# A nanobody against 4'-phosphopantetheinyl transferase

The nanobody covered a surface of helices, strands and loops on 4'-phosphopantetheinyl transferase from Amycolatopsis, where aromatic and aliphatic side chains lay among charged ones. All structures and binding outcomes here were computed, not measured.

Target sequence: MTMWSPAWRQPSGALGERLEPGRDVHVWRIALARVLAPGDAYGLLGGLSEDELRRAAQFVVEEERIRFLASHVALRQVLACYTGAGPRAVGLTYDGGRPVLAGRTGLEFSLSRSGGLALVAVASGVRVGVDVEEVRPVDHTGLAERTLTVGEAAGVAGPETFFRYWACKEAALKADGTGLAGLPGPAFTLTGDDVVFTGTDRPEWTIRELGAGPRHAAALAVQARPVTVRAFDWLPAGAHQEGVPR

Starting binder: EVQLVESGGGVVQPGGSLRLSCAASGFTLSDYDMYWYRQAAGIERELIAAIIGKTVPIYVDSVKGRFTISRDNSENTMYLQMNSLRAEDTGLYYCARPSDSGPMGPYLDRYLSWGQGTLVTVSS

Modelled complex:
Amino acid sequence: MTMWSPAWRQPSGALGERLEPGRDVHVWRIALARVLAPGDAYGLLGGLSEDELRRAAQFVVEEERIRFLASHVALRQVLACYTGAGPRAVGLTYDGGRPVLAGRTGLEFSLSRSGGLALVAVASGVRVGVDVEEVRPVDHTGLAERTLTVGEAAGVAGPETFFRYWACKEAALKADGTGLAGLPGPAFTLTGDDVVFTGTDRPEWTIRELGAGPRHAAALAVQARPVTVRAFDWLPAGAHQEGVPR
Amino acid sequence: EVQLVESGGGVVQPGGSLRLSCAASGFTLSDYDMYWYRQAAGIERELIAAIIGKTVPIYVDSVKGRFTISRDNSENTMYLQMNSLRAEDTGLYYCARPSDSGPMGPYLDRYLSWGQGTLVTVSS
Repeated sequence: MTMWSPAWRQPSGALGERLEPGRDVHVWRIALARVLAPGDAYGLLGGLSEDELRRAAQFVVEEERIRFLASHVALRQVLACYTGAGPRAVGLTYDGGRPVLAGRTGLEFSLSRSGGLALVAVASGVRVGVDVEEVRPVDHTGLAERTLTVGEAAGVAGPETFFRYWACKEAALKADGTGLAGLPGPAFTLTGDDVVFTGTDRPEWTIRELGAGPRHAAALAVQARPVTVRAFDWLPAGAHQEGVPR
Repeated sequence: EVQLVESGGGVVQPGGSLRLSCAASGFTLSDYDMYWYRQAAGIERELIAAIIGKTVPIYVDSVKGRFTISRDNSENTMYLQMNSLRAEDTGLYYCARPSDSGPMGPYLDRYLSWGQGTLVTVSS
């Protein structure tokens, strides 16, 4: 058994104190449609930086712009649980179009979104990468030839298996920080019904599929071994915001 | 608003050279990973070269050693120098800026912005 199939819980307590360096990873699952509920969107957008709003304005497709905004609202709320500052005060900067924490905080995170779902992985003192992919029709044969090893590509029979390999690769490359230069490694194999990391050359890494939903393939990569994964469903504050001024 | 404009395409003999330009407006080009693609008739677009953050440029095997990607931040422009051109290099060349996709996003065509493309024809 190599897949993480966590119970997704509501967050409670002092989450930053439960994030032991080099051991714990927290993964947050975000239903993007629930983040910017009608009637509340403009107040929530006030938590974003001018740079994030400018980046959102660059999306041509409105649905993608809304998903970008929603993912960043939720991201800031998640990170605020660990930094002790409010969501707007979380310092984000960008590396290759991806958000990263400003300064030397010791906190690492990875954000991924696909379709209506986003994941945020958070760790202390170690690199972390997460990827989520809505399983959808693509030229999986051509894509596998370009991005997977020959052995991996041979095991791809359809889009579902392709996105399972893809999510593992993406998560690993994010944690590694090498970008496209890291392809085609690290390598995986399909053993029975599991995508299994075969990297004996990376004994200090944990890279596994992550059960995130029925129409999605997801994976988590952590530069630590062993690791404990705790999983949380992000909840809109709307269920608890009655009587709270905006 | 974000715009990418490719130029520098044309007709060239085999063995010749061309320099393509990708002029960016509405964003700072050096803040983003940037990509070159080409599309031959009847074929899907293929990634051929990339500049990723501050790392060395990446090239696919078919163009490695012949093509050089670079950028001029003062002009907010990216370039593709193409040498030793071959007939199979014929196609429409695009530059692209990613949204906030992962490292392999360029292979899924998950870009916010594409240029219109510039046509390169290698023929005798």

Residues are numbered sequentially along each chain, not by an antibody scheme. Each design was made from, and compared with, the best design so far, initially the starting binder.

## CDR3 and the edge of CDR1

The first design was D31Y+Y107I. Binder D31, in CDR1, grazed target G96 and G97, while Y107, in CDR3, lay against target R146, T147, W166 and L180. After these changes, the binder was predicted to bind more loosely. Its placement was uncertain. Isoleucine may have covered less surface than the tyrosine ring, but either change could have been responsible.

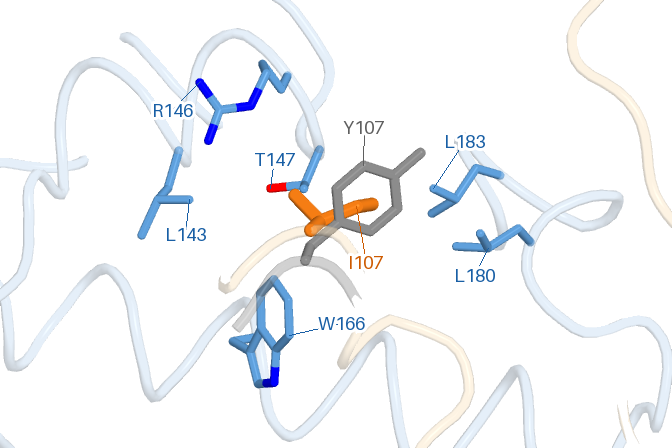
Y107I near target R146, T147, W166 and L180, with the old side chain gray, the new one orange and target residues blue. In every panel, a dashed line is a polar contact in that particular model; the text goes by what most predictions agree on, which may be fewer bonds.

S99L enlarged a CDR3 serine that rested on target F59. This variant's predicted affinity sank far below that of the best design so far. No dependable pose emerged, so the contacts could not explain why leucine fared badly in this particular sequence.

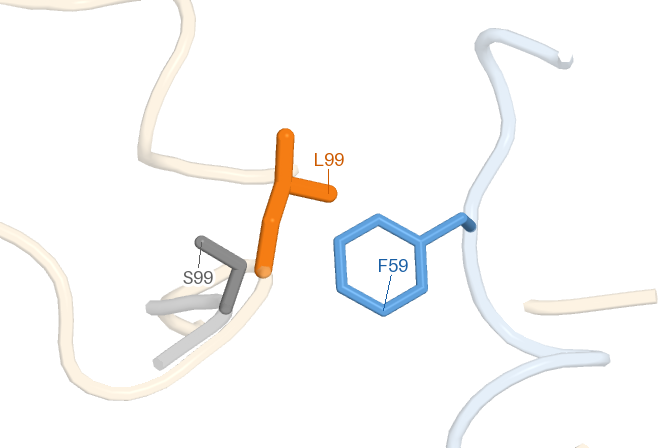
S99L beside target F59.

D31S+R110Y altered the light touch on target G96 and G97, along with a CDR3 arginine that formed a salt bridge to target E133 but sat near the like-charged target R136. Were the binder to take on both, the expected result would be a large loss of binding. The new contacts were unresolved. Losing the salt bridge may have outweighed any relief from repulsion, though D31S could also have contributed.

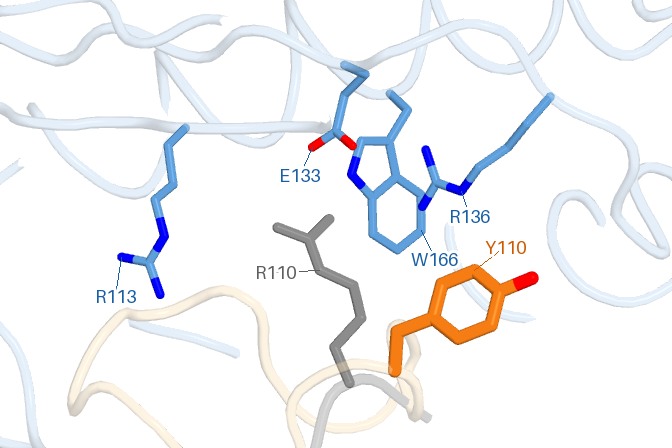
R110Y laid onto the earlier pose, with target R113, E133, R136 and W166.

## CDR3 along the helix bearing target E170

P103G+Y107D replaced a proline nestled against target E170, L173, K174 and G179, and the tyrosine beside target W166 and L180. The computed verdict on binding: much worsened. The variant could not be placed reliably. Glycine loosens a backbone that proline restrains, and aspartate is costly to bury, so both were plausible causes.

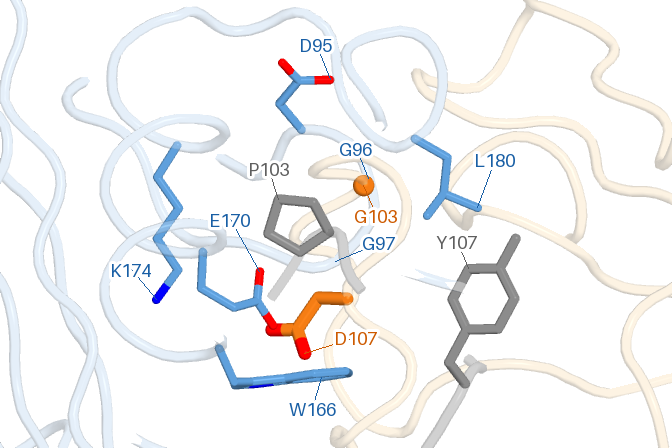
P103G+Y107D laid onto the earlier pose, with target W166, E170, K174 and L180.

G102A added a methyl group where CDR3 brushed target E170 and K174. After this change, the binder was predicted to bind far more loosely. No clear pose was available to show why, but the loop may have needed glycine's small size or its unusual backbone angles.

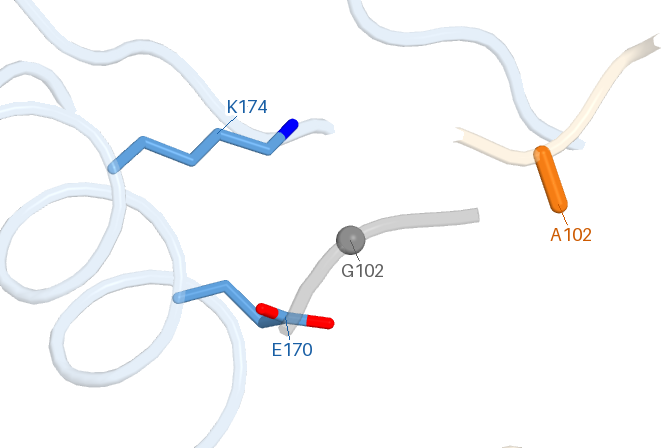
G102A laid onto the earlier pose, beside target E170 and K174.

R97N+G102M put methionine at that same position and shortened the CDR3 arginine that hydrogen-bonded to target Q58. Modelled affinity fell well below that of the best design so far, and the pose was uncertain. This fitted a need for glycine at binder position 102, although asparagine might also have fallen short of target Q58.

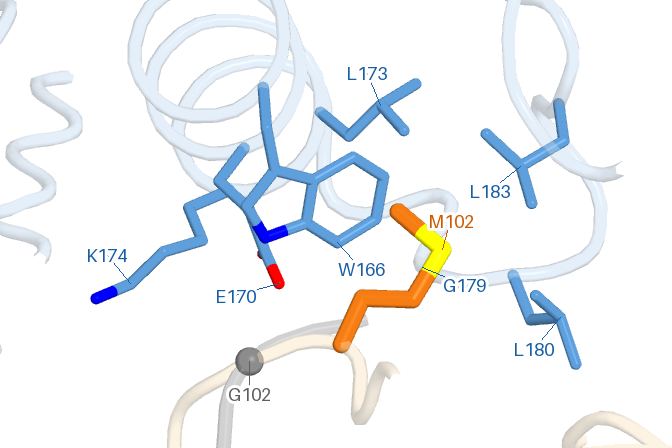
G102M among target W166, E170, L173 and K174.

## Polar contacts and the pocket around binder M104

R97N+D100N changed the partner of target Q58 and neutralized binder D100, which lay on target F68 and formed a salt bridge with target R113. Adopting the pair would be expected to weaken binding. No trustworthy contacts emerged. Asparagine keeps aspartate's shape without its charge, which suggested a lost salt bridge, but the two changes were not separated.

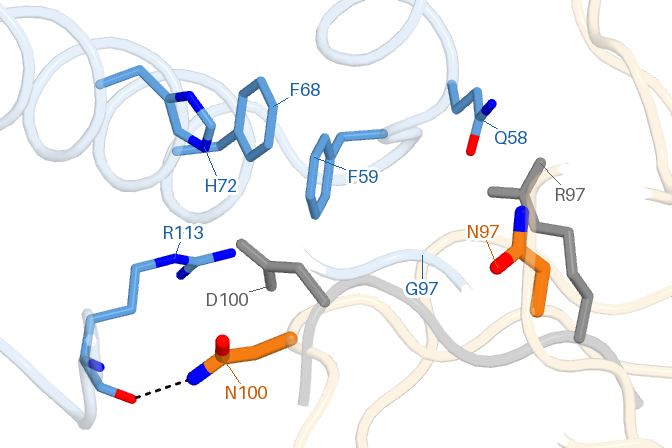
R97N+D100N with target Q58, F59, F68 and R113.

In D33S+M104G, the CDR1 aspartate had touched target G96. Binder M104 had filled a pocket lined by target T147, W166, K169, E170, L173 and L183, with a backbone hydrogen bond to E170. The predicted verdict: much weaker binding. The model settled on no firm pose. Emptying the pocket seemed the likelier cause, though D33S was not tested alone.

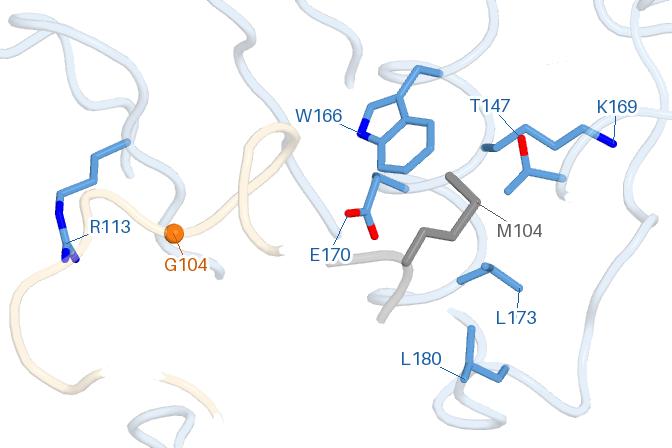
M104G laid onto the earlier pose, with target T147, W166, K169, E170 and L173.

D33T+L112I changed the same neighbor of target G96 and a CDR3 leucine with no lasting target contact. After these changes, the binder was expected to hold less tightly. Its position was unresolved, leaving the cause unclear. Both new residues branch close to the backbone, which might have altered the loops' shapes.

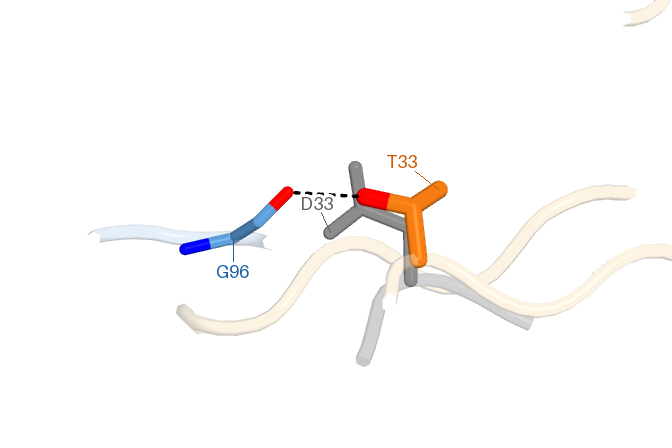
D33T beside target G96.

D100S+L108F removed the charge facing target R113 and enlarged a CDR3 leucine seated against target L143 and W166. The variant's computed affinity dropped below that of the best design so far. Without a reliable pose, a missing salt bridge and crowding by phenylalanine both remained possible explanations.

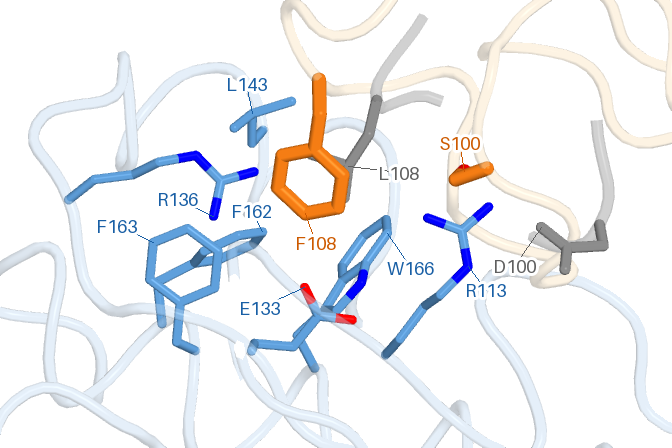
D100S+L108F with target R113, L143, F163 and W166.

M104P changed only the methionine in the pocket by target W166 and L173. Were the binder to carry it, a large loss of binding would be predicted. Its contacts could not be assigned, but proline lacks both methionine's reach and a backbone NH, so it probably suited the site poorly. The starting binder remained the best design so far.

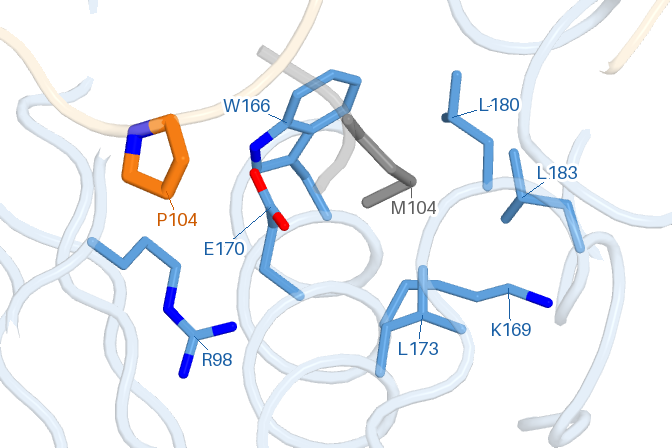
M104P laid onto the earlier pose, with target W166, E170, L173 and L183.

## The base of CDR3 and the CDR2 flank

R97K+S99G kept a positive charge on the residue bonded to target Q58 and removed the side chain resting on target F59. The computed verdict on binding: improved, and both changes were carried forward. Binder K97 still hydrogen-bonded to target Q58, while G99 only skimmed target F59. Binder D100 gained packing against target F59 and R113, and binder L108 against target F163, though binder D33 lost its hold on target G96. The pair may have let CDR3 settle more closely.

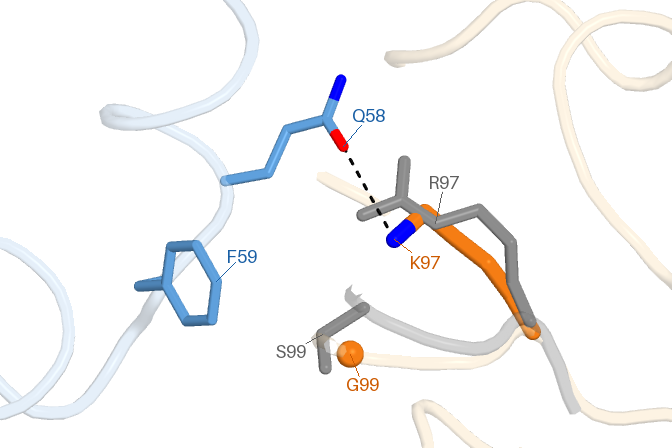
R97K+S99G beside target Q58 and F59.

I52V+T55G trimmed CDR2, where I52 leaned on target L180 and T55 made no consistent contact. After these changes, the binder was predicted to bind tighter, and both were kept. V52 only grazed target T178, L180 and A181, and G55 still had no steady partner. In CDR1, however, D31 now met target Y94 and D33 regained target G96. The local contacts did not explain the gain, which may have been indirect.

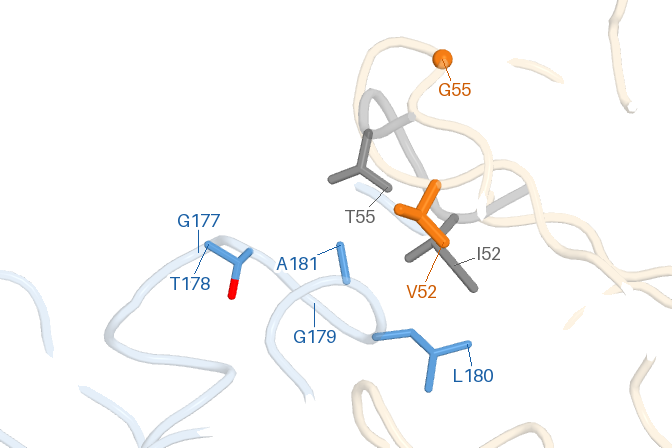
I52V+T55G near target T178, L180 and A181.

## CDR3 between target F59 and E170

G99L placed leucine at a glycine that by then had no stable target contact. This variant's predicted affinity rose above that of the best design so far, and the change was kept. L99 lay against target R55, Q58 and F59 and made a backbone hydrogen bond to R55. Binder D33 gained a backbone-to-backbone hydrogen bond with target G96, and binder S113 a hydrogen bond to target Q58. Since leucine here had fared badly in the starting binder, one or more of R97K, I52V and T55G presumably helped it fit.

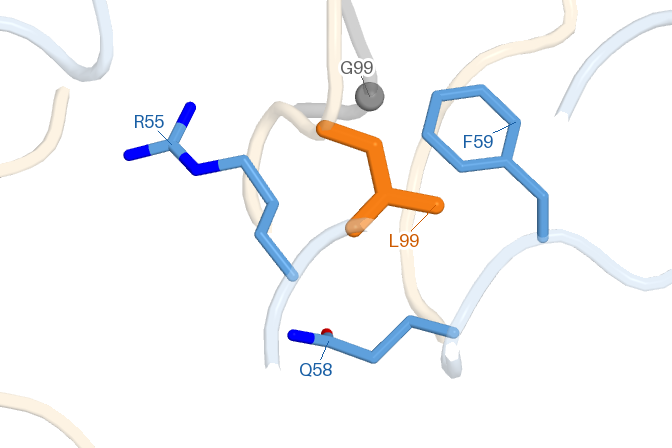
G99L with target R55, Q58 and F59.

L99Q+M104K made polar the residue on target R55, Q58 and F59, and put a charge in place of the pocket's methionine. The predicted verdict: greatly worsened binding, so neither change was kept. The pose shifted. Q99 still touched target F59 and hydrogen-bonded to the backbone of target V60 and V61. K104 lay outside the pocket, forming salt bridges with target D131 and E133 and hydrogen bonds to the backbone of target R113 and V132. Binder D31 traded target Y94 and G96 for R55, and binder Y32 lost its hydrogen bond to that arginine. The new polar bonds apparently could not repay the lost nonpolar packing, though neither change was isolated.

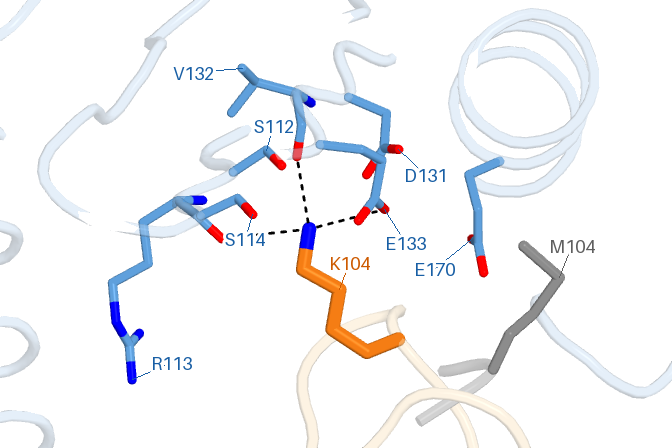
M104K, with the old binder laid onto the new pose, near target R113, D131, V132 and E133.

## What this target wants from a binder

The best design overall carried I52V+T55G+R97K+S99L relative to the start. It had a confidently modelled interface and was predicted to bind far better.

Final binder: EVQLVESGGGVVQPGGSLRLSCAASGFTLSDYDMYWYRQAAGIERELIAAIVGKGVPIYVDSVKGRFTISRDNSENTMYLQMNSLRAEDTGLYYCAKPLDSGPMGPYLDRYLSWGQGTLVTVSS

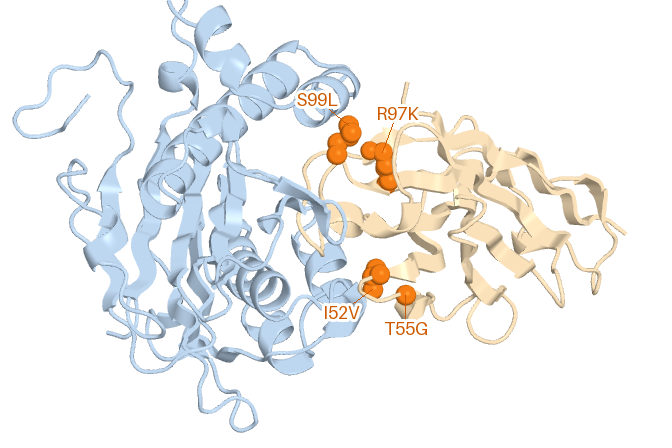
The whole final complex, with the target pale blue, the binder pale orange and side chains that differ from the start as orange spheres.

The predictions favored an interface carried by CDR3. At its center were methionine at binder position 104, in the pocket by target W166 and L173, and glycine at 102. Binder P103, Y107 and L108 supplied the surrounding packing, with acidic D100 facing target R113. Keeping these and binder R110 was favored, though only paired changes tested them.

Near target R55, Q58 and F59, the predictions favored a hydrogen-bonding lysine at binder position 97 and leucine at 99, the latter succeeding alongside K97 and the smaller CDR2 residues V52 and G55. In CDR1, aspartates 31 and 33 held the target's G96 loop through their backbones, and D33 also paired with target R98.

The predictions argued against shrinking or charging binder M104, adding a side chain at 102, removing the salt-bridging charges, or assuming that a residue would behave alike once its neighbors had changed.